Interviewer: The target is a gammaproteobacterial protein with a peptidase S24/S26A/S26B/S26C domain. Its sequence is: MSPISLQVLGDSMAPEFPDGCVVVSEPAGAVHDGCYVIADYKGETILRQLRLTAGEWYLEPLNSKYPHLKIDGPENIRGIVIQRAGRRRADRRSYL

The starting minibinder is: MSLTEELKEAFKDNLKEAKYYEKETGKPVKIGIAVEDLDEETRKKVKELIEKLKKDPDSVFEQ

Predicted starting complex, target first:
Amino acid sequence: MSPISLQVLGDSMAPEFPDGCVVVSEPAGAVHDGCYVIADYKGETILRQLRLTAGEWYLEPLNSKYPHLKIDGPENIRGIVIQRAGRRRADRRSYL
Amino acid sequence: MSLTEELKEAFKDNLKEAKYYEKETGKPVKIGIAVEDLDEETRKKVKELIEKLKKDPDSVFEQ
């Protein structure tokens, strides 16, 4: 799988991932609770925080106005976010 | 500015980040756009334009 540079149009992950930001993801070999992922949900590509609780998988927004989305497992996940682009180098953020 | 022009500008920024990462890692990078919180009519237009841009990415650099 290839890395993905994703532009986010929407505020579901504000304030950490504001509307219009660009993130870079790598193919997910293993994921963990709390990581940020690019996922395919009902035919749409979205950015969410992955929550793993008691064997259940959720795609959660950081913006409380948006719903938590239950998924059946890792099949929905296309990549784990490793970077957020920023206007300035100091605003660039890494996620490990 | 038209919707098409706005999406071309956004896609151009995405391409710049993709090319930067590709240069740094040596890995080819795919481009994606996550579209949320749009009315259904606008969403359809945006998805159609995104597919056209993916097929002809150089078009975002036309003067």
């Amino acid at each position: 799988m290839s890395p993905i540079s994703l532009q986010v149009l929407g505020d579901s992950m504000a304030p950490e991932f504001p509307d219009g930001c660009v993130v870079v993801s790598e193919p997910a070999g293993a994921v963990h609770d709390g990581c940020y992922v690019i996922a395919d949900y009902k035919g749409e590509t979205i950015l969410r925080q992955l929550r793993l609780t008691a064997g259940e998988w959720y795609l959660e927004p950081l913006n409380s106005k948006y719903p938590h989305l239950k998924i059946d497992g890792p099949e929905n996940i296309r990549g784990i976010v490793i970077q957020r682009a920023g206007r300035r180098r100091a605003d660039r953020r890494s996620y490990l | 500015m038209s919707l098409t022009e706005e999406l071309k500008e956004a896609f151009k920024d995405n391409l710049k980040e993709a090319k930067y990462y590709e240069k740094e890692t040596g890995k080819p990078v795919k481009i994606g756009i996550a579209v949320e919180d749009l009315d259904e009519e606008t969403r359809k237009k945006v998805k159609e334009l995104i597919e056209k841009l993916k097929k002809d990415p150089d078009s975002v650099f036309e003067q």

How does it sit?

Designer: Binder residues 30 to 36 pair backbone to backbone with the target stretch from P3 to L9, extending a sheet. The binder's first helix lies alongside, with N14 hydrogen-bonding to target S5 and Y21 resting on target P3, V24 and I82. All these structures and binding effects, however believable, are computed rather than measured.

Interviewer: What happens with A to L at position 18 and A to S at position 34?

Designer: The design scores far below the start, with no reliable pose. Binder A18 grazes target S5, where leucine may not fit, and serine adds polarity where binder A34 meets greasy target L6.

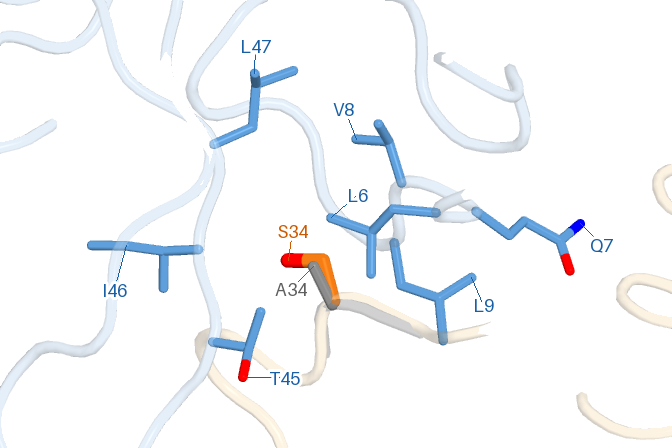
A to S at position 34 near target L6, Q7 and L9, with the old side chain gray, the new orange and the target blue. Dashes in these pictures mark polar contacts in a single prediction; the description keeps to bonds found in a majority of the models.

Interviewer: And K to F at position 30 with G to F at position 32?

Designer: The calculation strongly disfavors them and finds no convincing placement. Both positions pair with the target strand, between P3 and Q7, where bulky rings might obstruct the fit.

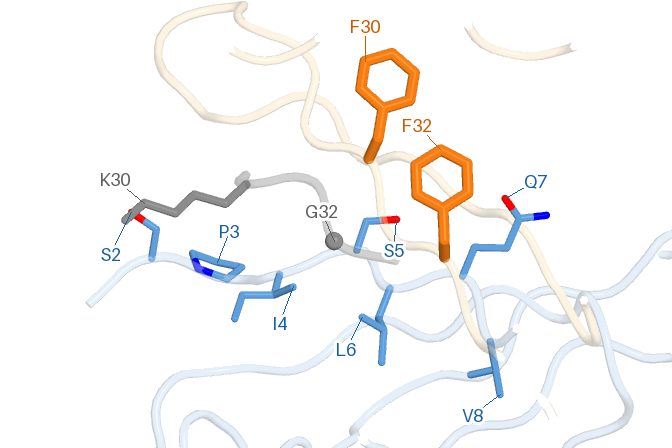
Phenylalanines at positions 30 and 32, overlaid on the earlier pose along target S2 to V8.

Interviewer: What about N to H at position 14 and E to I at position 36?

Designer: Predicted affinity decreases, and the pose is uncertain. Histidine may not reproduce binder N14's hydrogen bonds to target S5. Isoleucine cannot make binder E36's side-chain bonds to target S12 and R48.

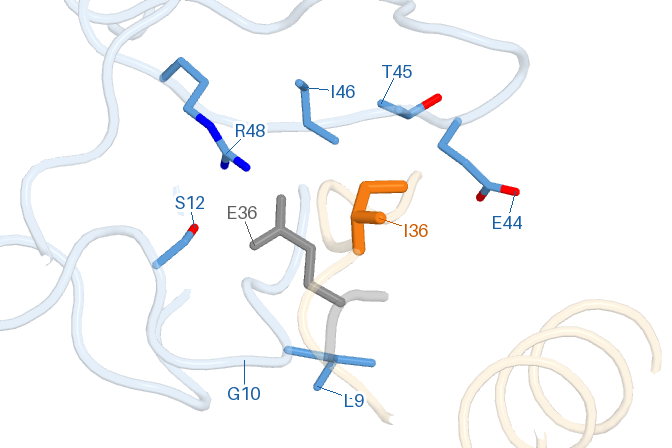
E to I at position 36 near target L9, S12 and R48.

Interviewer: Suppose we make F to H at position 11 and K to E at position 27?

Designer: Binding is much less likely, by the model, which settles on no pose. Binder K27 forms a salt bridge with target E26, so reversing its charge plausibly brings repulsion. Binder F11 only brushes target Q7.

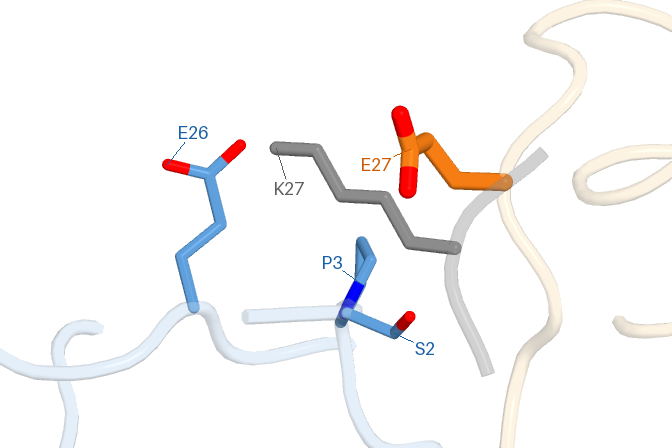
K to E at position 27 near target P3 and E26.

Interviewer: How about F to L at position 11 with A to L at position 18?

Designer: This is computed to be very unfavorable, again without a dependable pose. Both original residues scarcely reach the target, so contacts explain little. Leucine at 18 recurs, making it a suspect.

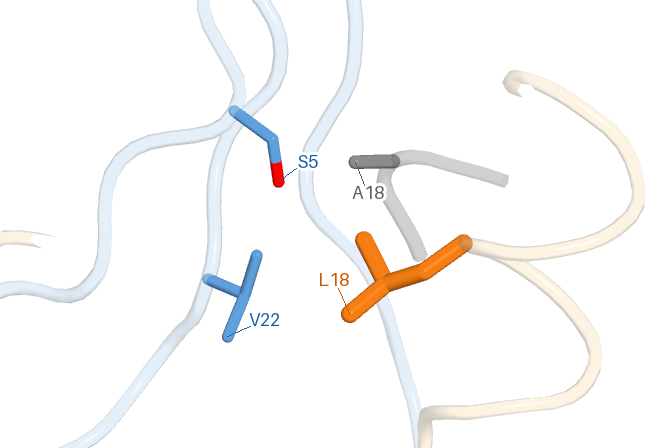
A to L at position 18, overlaid on the earlier pose near target S5 and V22.

Interviewer: And E to F at position 36 with D to E at position 37?

Designer: The design scores below the start and has no clear placement. Phenylalanine cannot bond to target S12 and R48 as binder E36 does, while position 37 stays negative near target D11.

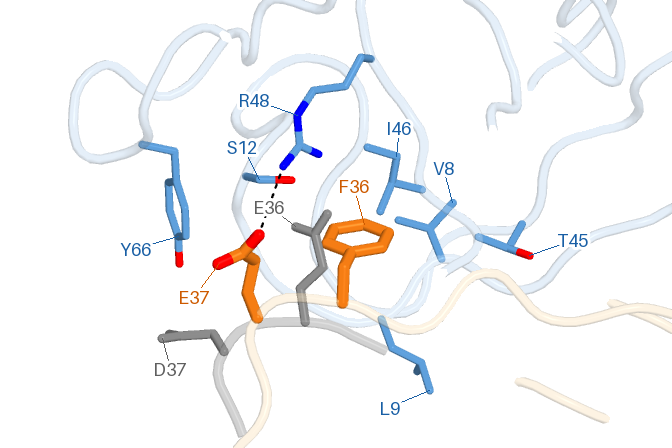
E to F at position 36 and D to E at position 37 near target S12, R48 and Y66.

Interviewer: What of G to E at position 32 and E to D at position 36?

Designer: Predicted affinity increases, and this becomes the parent sequence. Binder E32 keeps the strand pairing and adds packing against target I4, L6 and T45. The shorter binder D36 gives up the bridge to target R48 but hydrogen-bonds to the backbone of target D11 and S12, despite D11's like charge. Either change could be responsible.

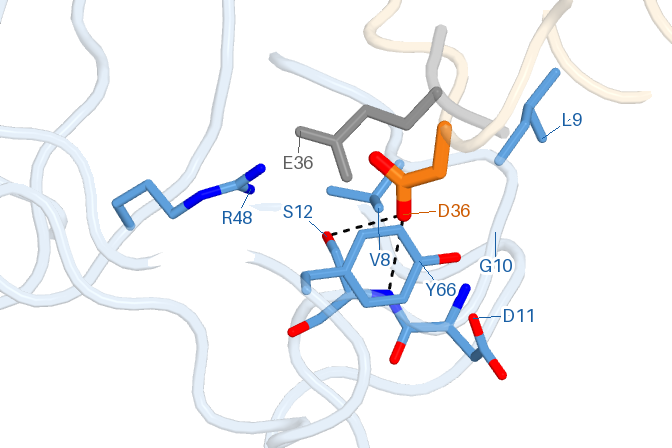
E to D at position 36 near target G10, D11, S12 and R48.

Interviewer: Now D to S at position 13 and A to H at position 18?

Designer: They are heavily disfavored by the calculation, with no trustworthy pose. Binder D13 hardly touches target Q7 and V22. Position 18 again grows beside target S5, suggesting limited room, though it never changes alone.

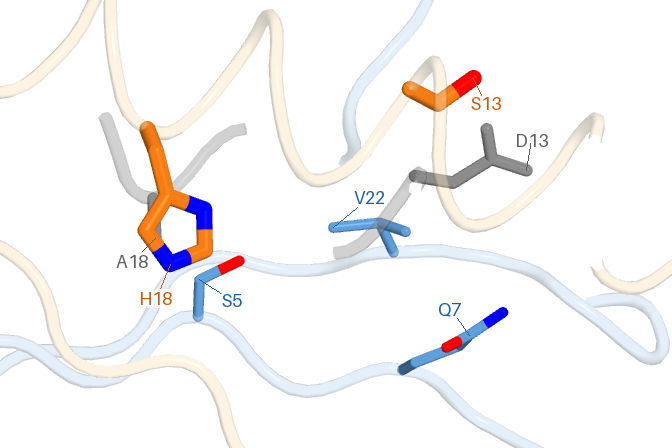
D to S at position 13 and A to H at position 18 near target S5, Q7 and V22.

Interviewer: Then N to Q at position 14 and K to P at position 47?

Designer: That scores far below the parent sequence, and placement is unresolved. Glutamine lengthens the side chain bonded to target S5. Proline removes binder K47's salt bridge to target E44 and may break the second helix.

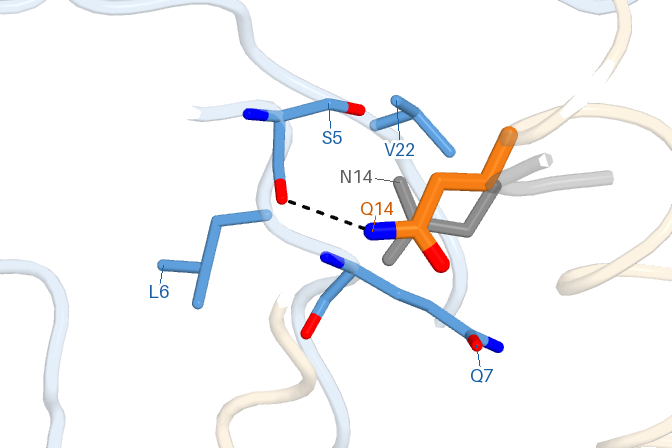
N to Q at position 14 near target S5, Q7 and V22.

Interviewer: What do K to E at position 30 and I to V at position 33 do?

Designer: The calculation favors them, and both carry forward. Binder E30 retains its backbone bonds and gains a salt bridge with target R78, a plausible source of the gain. Binder V33 touches target L9 as isoleucine did.

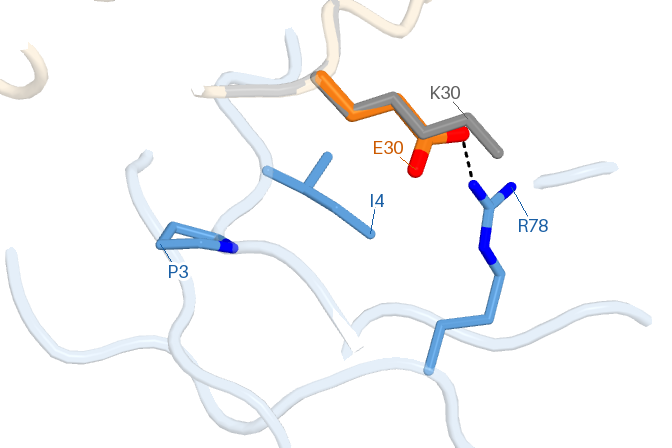
K to E at position 30 near target P3, I4 and R78.

Interviewer: And A to F at position 34 with D to E at position 37?

Designer: Predicted affinity falls. Binder F34 reaches beyond target L6 to I46 and L47, but position 37 loses its contact with target Y66. Extra hydrophobic contact does not guarantee a better prediction.

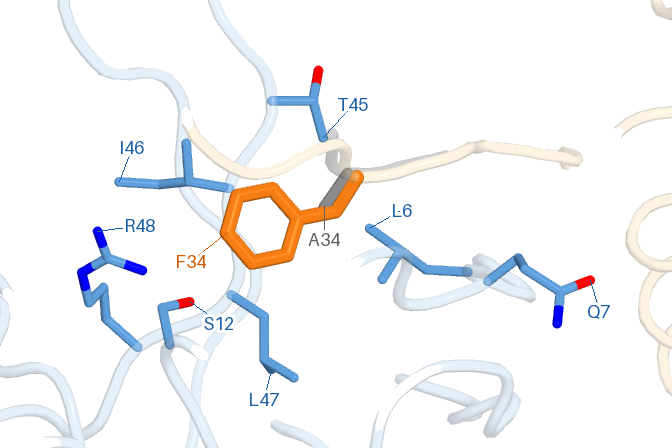
A to F at position 34 near target L6, I46 and L47.

Interviewer: How does N to Q at position 14 fare with R to W at position 43?

Designer: It scores below the parent sequence. Binder Q14 still hydrogen-bonds to target S5, which casts suspicion on the earlier proline. Binder W43 merely leans on target E44, and the bridges to E44 from binder positions 43 and 47 vanish, perhaps explaining the drop.

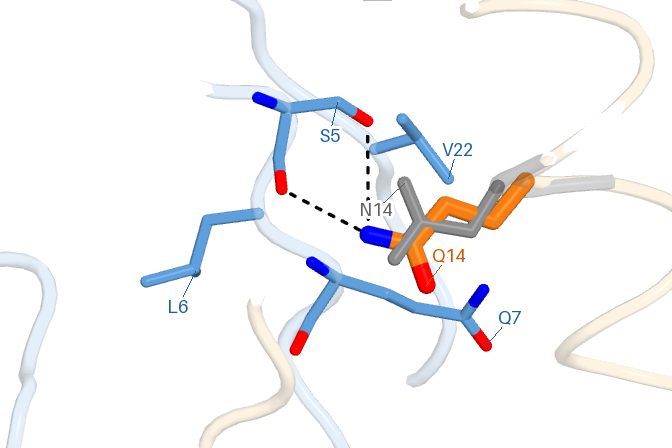
N to Q at position 14 near target S5, Q7 and V22.

Interviewer: What about E to W at position 9 and E to L at position 30?

Designer: The model finds binding far less likely and offers no firm pose. Leucine cannot replace binder E30's bridge to target R78, although the start manages without it. Binder E9 has no lasting target contact, so the size of the drop is unexplained.

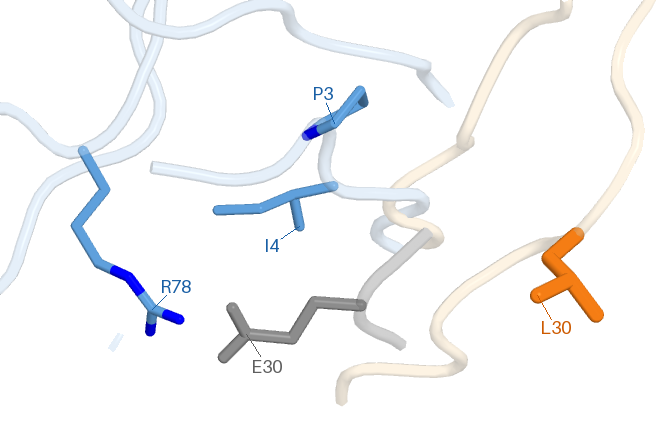
E to L at position 30, overlaid on the earlier pose near target P3, I4 and R78.

Interviewer: And Y to F at position 21 with R to D at position 43?

Designer: Together they are computed to be unfavorable. Binder F21 keeps its hydrophobic contacts but lacks the hydroxyl that bonds to target E26, and binder K27's bridge there also goes. Binder D43 faces target E44 with like charge.

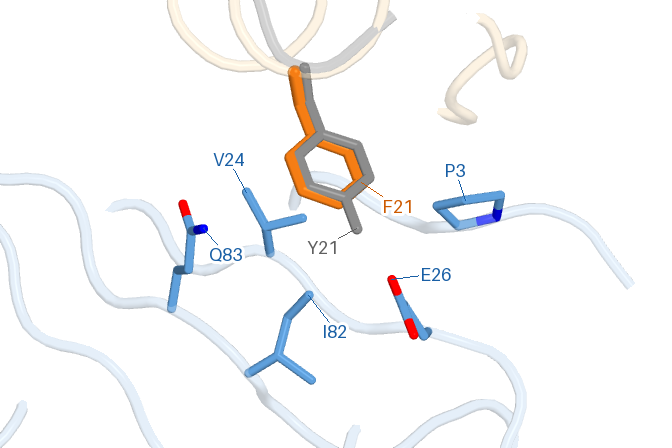
Y to F at position 21 near target P3, V24, E26 and I82.

Interviewer: What comes of D to L at position 13 and D to G at position 37?

Designer: The design scores above the parent sequence and replaces it. Binder position 13 trades a salt bridge with target R87 for packing on target V22 and G86, a patch that seems to suit leucine. Binder G37 loosens contact with target Y66 but removes an acid near target D11, which may also help.

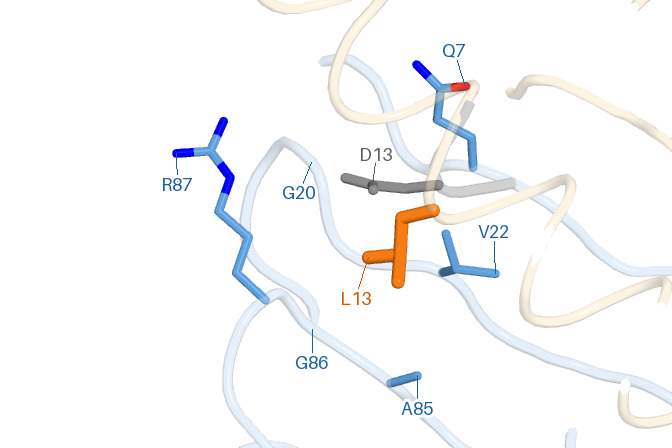
D to L at position 13 near target V22, G86 and R87.

Interviewer: And E to K at position 24 with V to A at position 60?

Designer: Predicted affinity decreases. Neither binder position steadily touches the target before or after, so contacts give no clear reason.

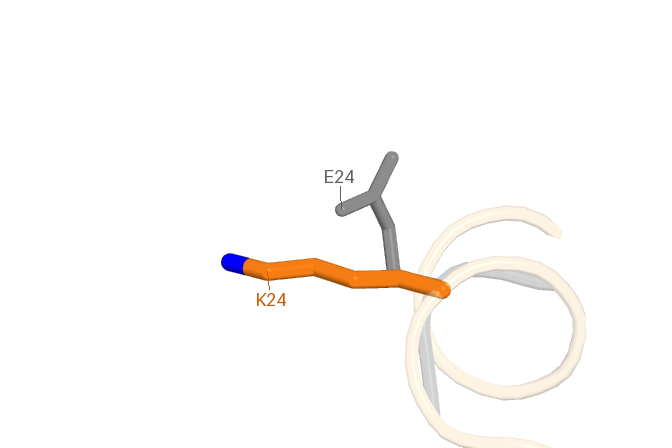
E to K at position 24, with no target residue close enough to draw.

Interviewer: What about V to T at position 35 and V to A at position 46?

Designer: Binding is more likely, by the model, so both stay. Binder T35, like valine, only skims target L9, and binder A46 loses its faint contact there. The benefit may be indirect: binder V33 regains target L9, and binder D36 meets target I46.

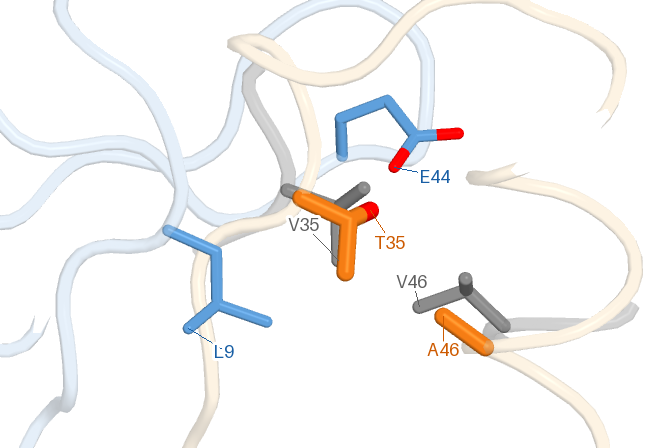
V to T at position 35 and V to A at position 46 near target L9 and E44.

Interviewer: Which design is best overall?

Designer: That one, which scores far above the start and has a confidently predicted interface: MSLTEELKEAFKLNLKEAKYYEKETGKPVEIEVATDGLDEETRKKAKELIEKLKKDPDSVFEQ

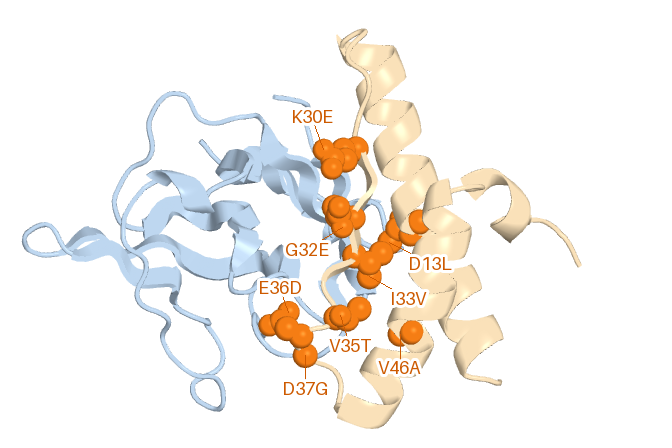
The final complex, with the target pale blue, the binder pale orange and changed side chains as orange spheres.

Interviewer: So what does this target want?

Designer: The predictions favor a binder strand paired with target P3 to L9, with E30 reaching target R78, E32 lying across target I4 and L6, and a small A34. They favor an acid at 36, where aspartate bridges to target R48 in the final design, followed by glycine.

On the binder's helices, they favor leucine at 13 against target V22, asparagine at 14 for target S5, and tyrosine at 21 for both packing and bonding to target E26. Positive side chains suit position 27, facing E26, and positions 43 and 47, facing target E44.

They disfavor designs with larger residues at 18, aromatics in the pairing strand, hydrophobics at 36, proline in the second helix, or acids facing target E26 and E44. Since the changes come in pairs, each single-position preference remains an inference.